Substitutions in a minibinder against an Alphaproteobacteria restriction system protein

The binder covered a largely helical surface of a restriction system protein from Alphaproteobacteria, where aromatic, aliphatic and basic side chains lay beside loops and a short stretch of strand.

Target sequence: MAIRDVQTLMLPVLREAAADEVRIGDVVERLTNNFHLTSEERSHLLPSGRQTTFANRVHWAKSYLGKAGIVELTRRAHFRITARGREVLAQPPDRIDIKYLTRFPEF

Starting 70-residue minibinder: DEEEDEYEDIIPLVADMLEDVMASPDAEDVDFTVDEVRFAYEMLREHGRSSPELLAQVLKALELLEKKEQ

All structures and binding outcomes described here came from computation, not measurement. Each trial modified the parent sequence, meaning the best design up to that point, and substitutions were carried forward only where stated. Target residues are labelled as such; all others belong to the binder.

Trial 1. V14→I/F39→Y altered helices 1 and 2 of the starting design, which had no reliable placement on the target and thus no assignable contacts. The pair was predicted to be deleterious. The variant could not be placed either, leaving the result unexplained.

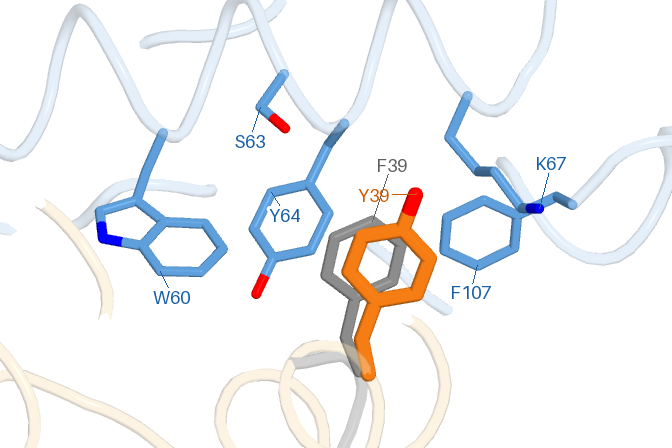
F39→Y with target W60, S63, Y64, K67 and F107; close-ups show the old side chain in gray, the new in orange and target residues in blue. Here and below, any dashes link polar atoms that lie close in one sampled model; the text goes by what most predictions agree on, which may be fewer bonds.

Trial 2. E2→P/E42→K replaced glutamates in helices 1 and 2 of the same unplaced design. The variant was predicted to bind more tightly and became the parent sequence. It adopted a defined pose in which K42 hydrogen-bonded to the backbone of target F107, while P2 made no consistent contact. That bond may have helped, although neither substitution was tested alone.

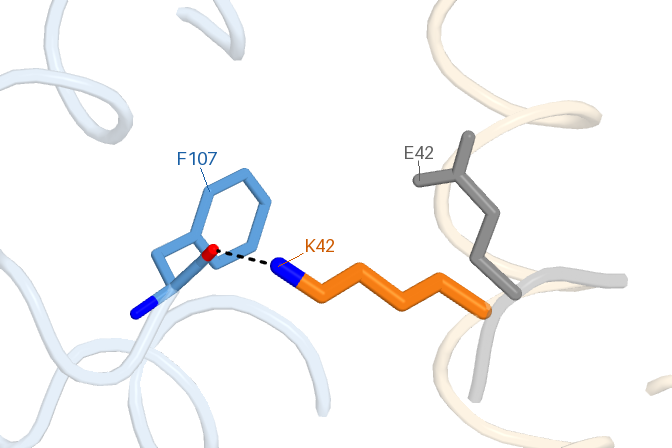
E42→K with target F107.

Trial 3. L13→I/F39→Y changed a leucine that lay against target H59 and W60, and a phenylalanine that touched target I98, T102 and F107. Much weaker binding was predicted, and the pose became uncertain. Branching near the backbone at position 13, or an added hydroxyl at 39, may have disturbed close nonpolar packing.

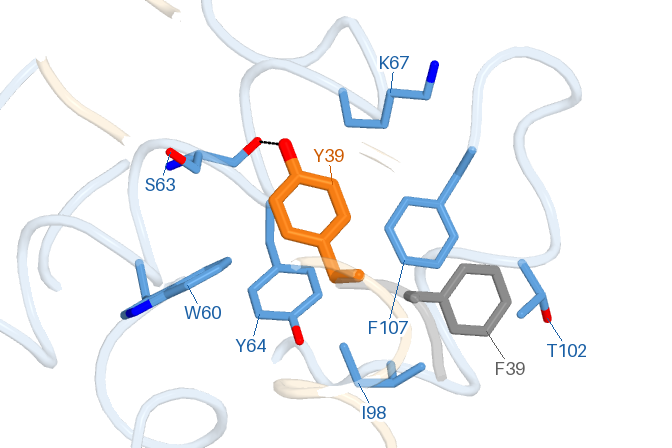
F39→Y with target W60, Y64, I98, T102 and F107.

Trial 4. E36→S/A40→V concerned the middle of helix 2, where E36 hydrogen-bonded to target Q7 and, through its backbone, to target Y64, while A40 rested on target W60. The substitutions were predicted to be deleterious. No dependable pose remained, perhaps because serine filled too little space or valine crowded the tryptophan.

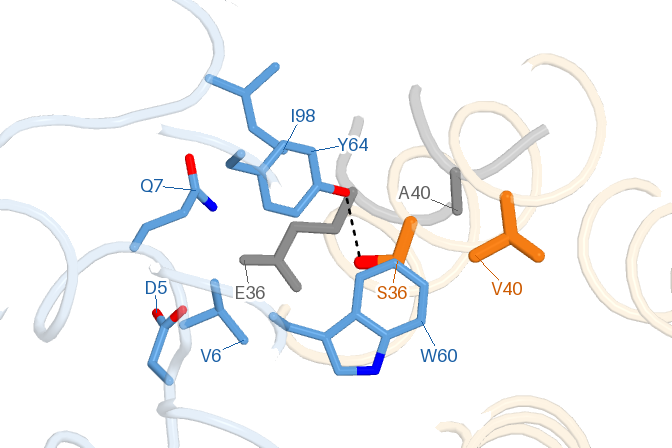
E36→S/A40→V with target D5, Q7, W60 and Y64.

Trial 5. F32→D/D35→L exchanged nonpolar and acidic character along helix 2. F32 had contacted target R57 and W60, and D35 target I98. The variant was predicted to bind more weakly and lacked a clear placement. Lost aromatic packing was a plausible cause, but could not be separated from the change at 35.

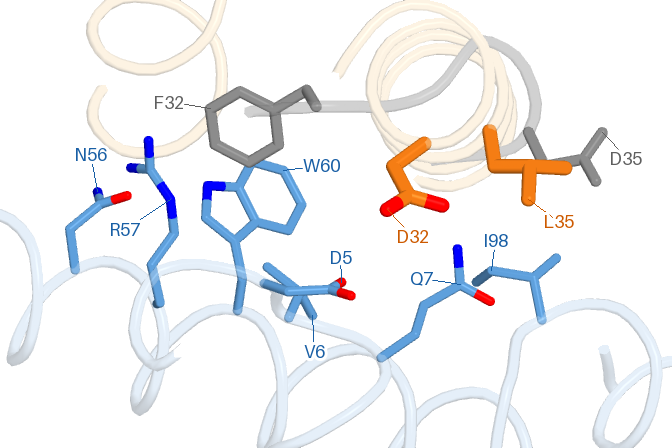
F32→D/D35→L, superimposed on the parent's pose, with target R57, W60 and I98.

Trial 6. E19→K/F32→Y replaced a helix 1 glutamate that hydrogen-bonded to the backbone of target S48, and the ring lying on target R57 and W60. The pair was predicted to be roughly neutral and was not retained. K19 touched target S48 without the hydrogen bond, whereas Y32 kept its packing and added hydrogen bonds to target N56, R57 and W60. Gains and losses may have cancelled.

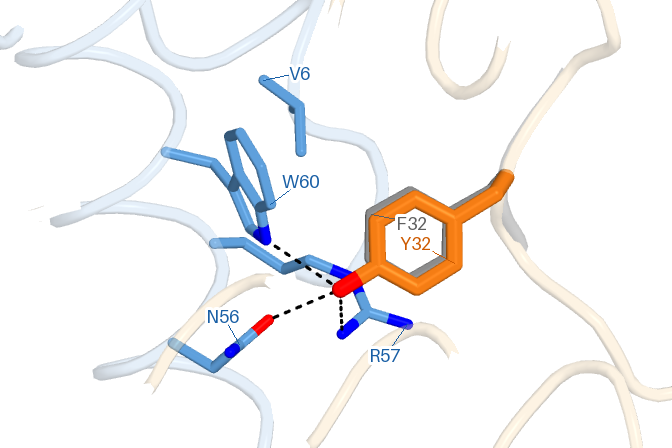
F32→Y with target V6, N56, R57 and W60.

Trial 7. D31→E/E36→L altered two acids in helix 2. D31 had touched target R4 and formed a salt bridge with target R57; E36 had contacted target Q7 and Y64, close to the like charge of target D5. Tighter binding was predicted, and the variant became the parent sequence. The pose shifted: L36 settled against target I3, W60 and Y64, while E31 had no regular partner. E28 formed a salt bridge with target R4, D29 reached target I3 and D20 reached target L46, from which D16 withdrew; F32 left target R57 and W60. Leucine probably suited this nonpolar patch better than a carboxylate, though the gain could not be assigned to it alone.

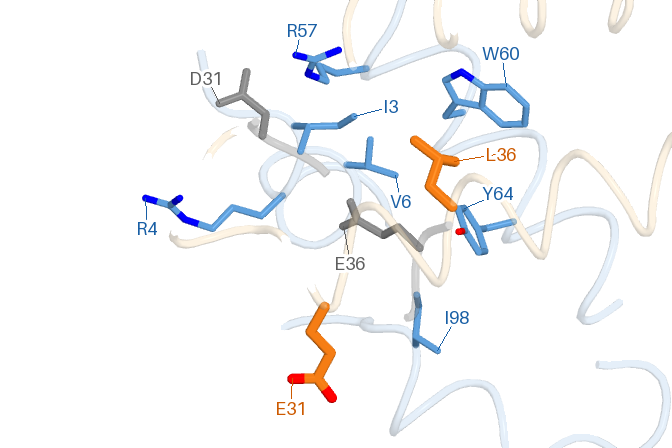
D31→E/E36→L with target I3, R4, R57, W60 and Y64.

Trial 8. D35→E/F39→A lengthened the acid beside target I98 and removed a ring that now lay among target W60, S63, Y64, K67 and F107. The pair was predicted to be strongly deleterious, with no reliable pose. Alanine probably left much of the aromatic site unfilled, although E35 may also have contributed.

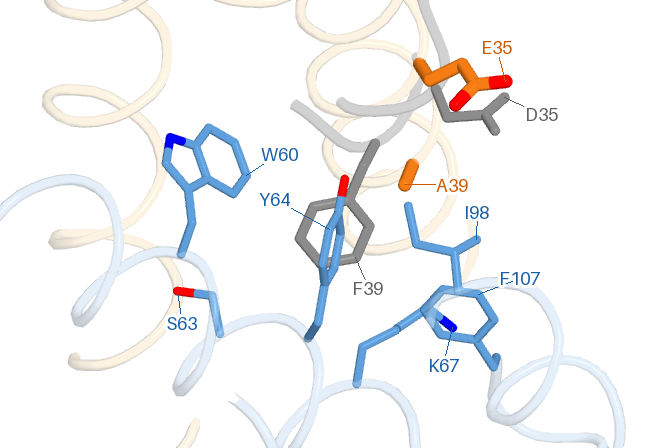
D35→E/F39→A with target W60, S63, Y64, K67, I98 and F107.

Trial 9. M17→I/E19→Q changed helix 1 residues that met target W60 and S48, respectively. The variant was predicted to bind far more weakly. I17 still contacted target W60, now joined by A40, but Q19 only grazed target S48 and lacked the hydrogen bond. E28 and D29 also lost their interactions with target R4. These distant losses suggested altered seating of the binder, without clearly explaining so large an effect.

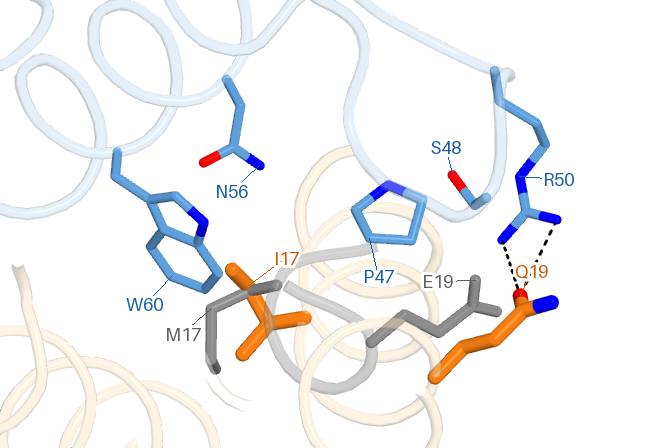
M17→I/E19→Q with target P47, S48, R50, N56 and W60.

Trial 10. V21→F/M43→R replaced residues in marginal contact with target I3 and K67, respectively. Predicted binding weakened sharply, and the placement became uncertain. Arginine may have been repelled by target K67, or phenylalanine may have been too bulky for its place on helix 1.

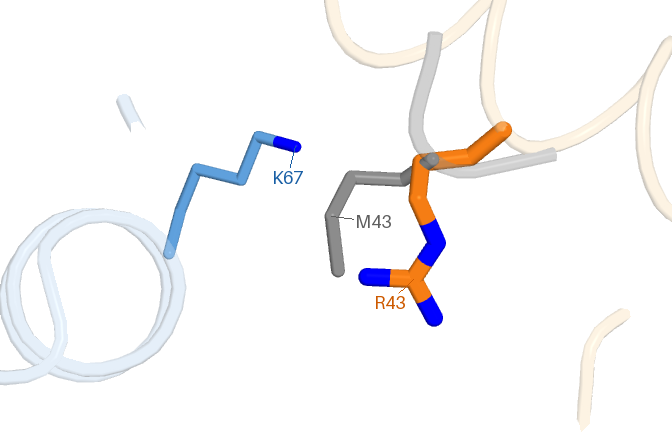
M43→R with target K67.

Trial 11. D35→Y/L36→V changed neighbours in helix 2, the first touching target I98 and the second target I3, W60 and Y64. The combination was predicted to be strongly deleterious. With no dependable pose, the cause could only be inferred: tyrosine may have been too large, or valine too short to fill the leucine's site.

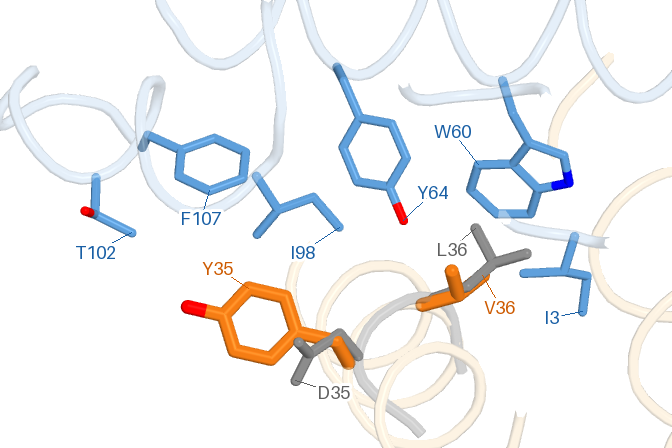
D35→Y/L36→V with target I3, W60, Y64 and I98.

Trial 12. E8→R/F39→A reversed a helix 1 charge that formed a salt bridge with target R76, and removed the ring between target W60, Y64 and F107. Far weaker binding was predicted, and no clear pose emerged. Repulsion between the arginines was possible, but the similar result in trial 8 also cast suspicion on the shared loss of F39.

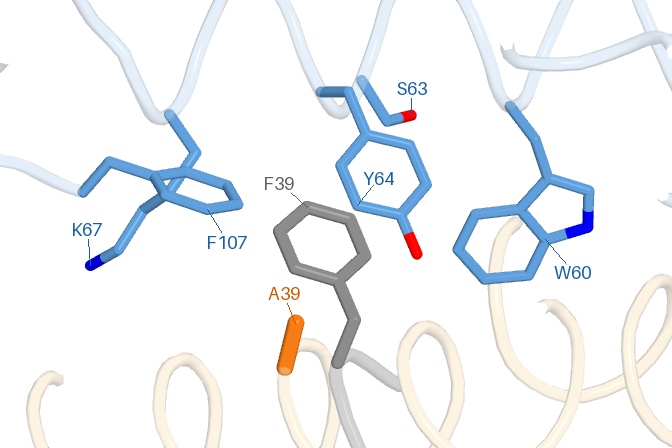
F39→A, superimposed on the parent's pose, with target W60, S63, Y64, K67 and F107.

Trial 13. E19→Y/V21→L replaced the hydrogen-bond partner of target S48 and a valine that brushed target I3. The variant was predicted to bind much more weakly and could not be placed reliably. Because that bond had been lost without net cost in trial 6, albeit in an earlier pose, added bulk at either position seemed the likelier cause.

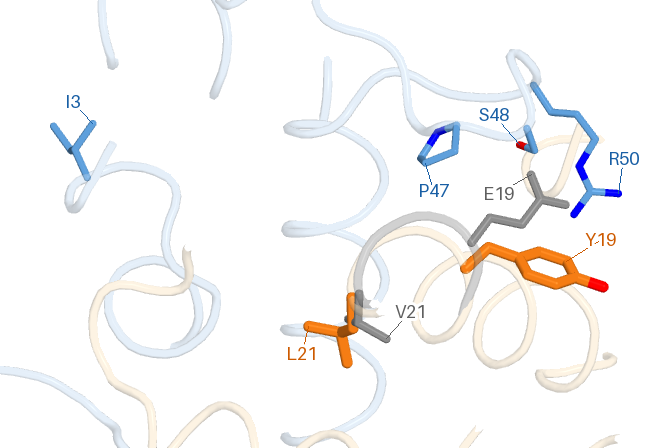
E19→Y/V21→L with target I3, P47, S48 and R50.

Trial 14. L13→I/A40→E altered the leucine on target H59 and W60, and an alanine at the edge of that tryptophan. A strongly deleterious effect was predicted. The pose was undefined, as with I13 in trial 3, consistent with a preference for leucine's shape. A carboxylate beside the indole ring may also have been costly.

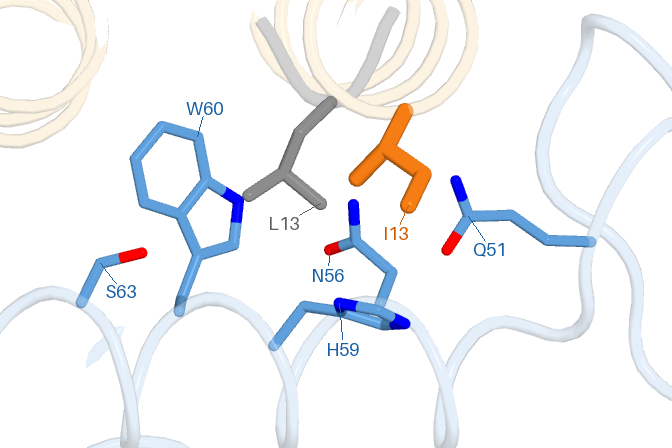
L13→I with target Q51, N56, H59, W60 and S63.

Trial 15. I10→F/L36→V enlarged a helix 1 residue on target W60 and shortened the leucine against target I3, W60 and Y64. Weaker binding was predicted. F10 touched target W60 and S63, but V36 kept only the tryptophan. P2 gained target L73 and T74, and D16 target L46, whereas E28 lost target R4 and D35 lost target I98. The gains along helix 1 apparently did not offset the losses along helix 2.

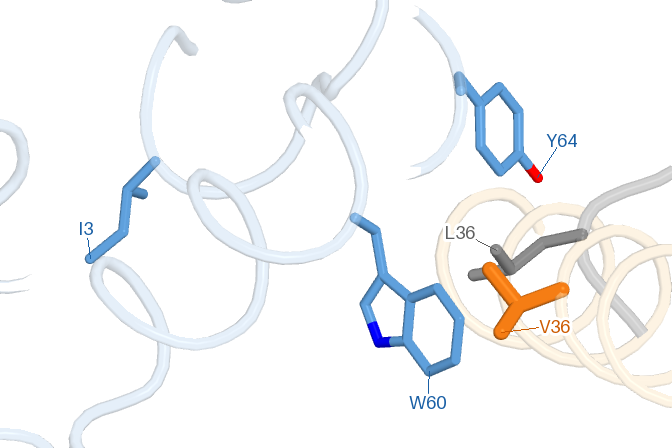
L36→V with target I3, W60 and Y64.

Trial 16. A15→Y/A40→D replaced alanines in slight contact with target R50 and W60, respectively. The variant was predicted to bind far more weakly, with no settled pose. Together with trials 4 and 14, this suggested little room at position 40, although each replacement there had come with another substitution.

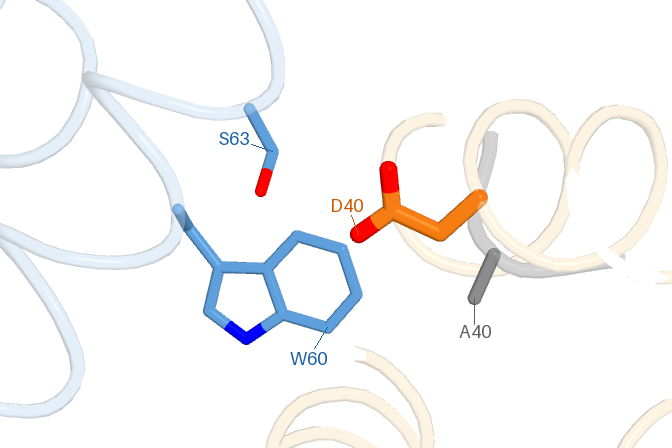
A40→D, superimposed on the parent's pose, with target W60 and S63.

Trial 17. D1→N/I10→L changed the first residue, which had no consistent target contact, and the isoleucine against target W60. The pair was predicted to be beneficial and was carried forward. N1 stayed free, L10 remained on target W60, and M43 now lay against target K67. Leucine's greater helix propensity or a better fit to the ring may have helped, but the contacts did not establish which substitution mattered.

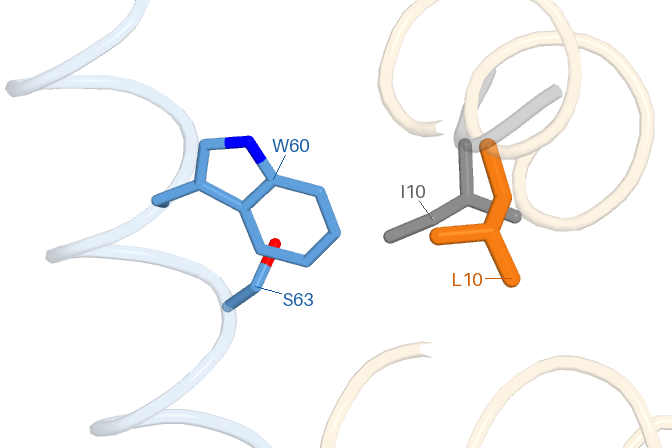
I10→L with target W60 and S63.

Trial 18. L64→T/K68→L altered helix 3, where neither residue regularly touched the target. The variant was predicted to bind more tightly and became the parent sequence. T64 and L68 also stayed off the interface, so contacts did not explain the gain.

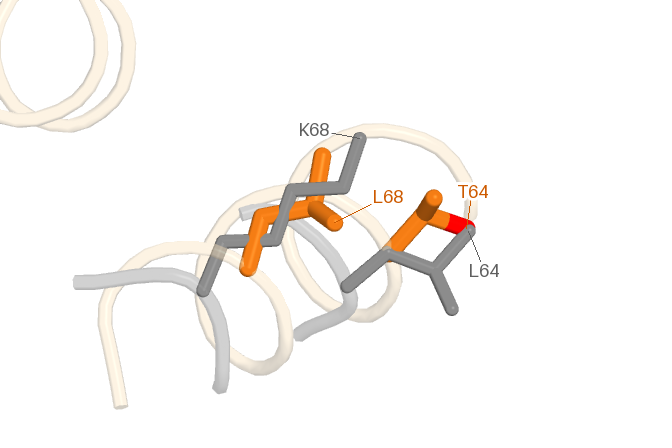
L64→T/K68→L, with no target residue near enough to be drawn.

Trial 19. D29→K/D35→E changed two helix 2 aspartates. D29 had lain against target I3 and R4, forming a salt bridge with the arginine, and D35 had touched target I98. Much weaker binding was predicted. K29 made no lasting contact, E35 only skimmed target Y64 and I98, and F32 lost target Q7 and I98. P2 reached target T74, and E6 engaged target K62 and S63. Charge reversal beside target R4 plausibly loosened helix 2, although E35, also present in trial 8, may have shared responsibility.

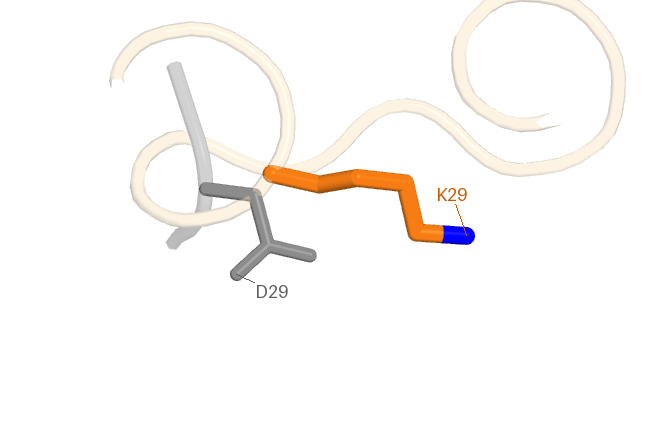
D29→K, with the parent superimposed on the variant's pose and no target residue near enough to be drawn.

The best design came from trial 18 and was predicted to bind far more tightly than the start, with a confidently modelled interface. It carried D1→N/E2→P/I10→L/D31→E/E36→L/E42→K/L64→T/K68→L.

Final sequence: NPEEDEYEDLIPLVADMLEDVMASPDAEDVEFTVDLVRFAYKMLREHGRSSPELLAQVLKALETLEKLEQ

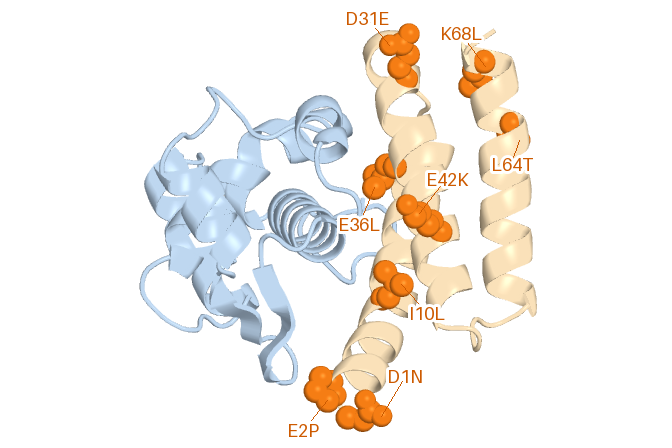
The final complex, with the target in pale blue, the binder in pale orange and side chains that differ from the start as orange spheres.

The predictions favored a nonpolar face, built from helices 1 and 2, around target W60. L10, L13, V14, M17, L36, F39 and A40 surrounded that residue, with L36 extending to target I3 and Y64, F39 to target Y64 and F107, and nearby F32 covering target I3, V6 and I98. Because substitutions came in pairs, individual preferences remained inferences: leucine at 10, 13 and 36, phenylalanine at 39, alanine at 40 and a short aspartate at 35.

At the rim, the favored design matched basic target residues with acids: D9 with target R76, D16 with target R50, D20 with target R57, D29 with target R4 and E46 with target K67. K42 added a hydrogen bond to the backbone of target F107. The predictions disfavored variants that shortened 36 or 39, put isoleucine at 13 or 17, enlarged 21, 35 or 40, or placed a positive charge at 8, 29 or 43, near the target's basic side chains.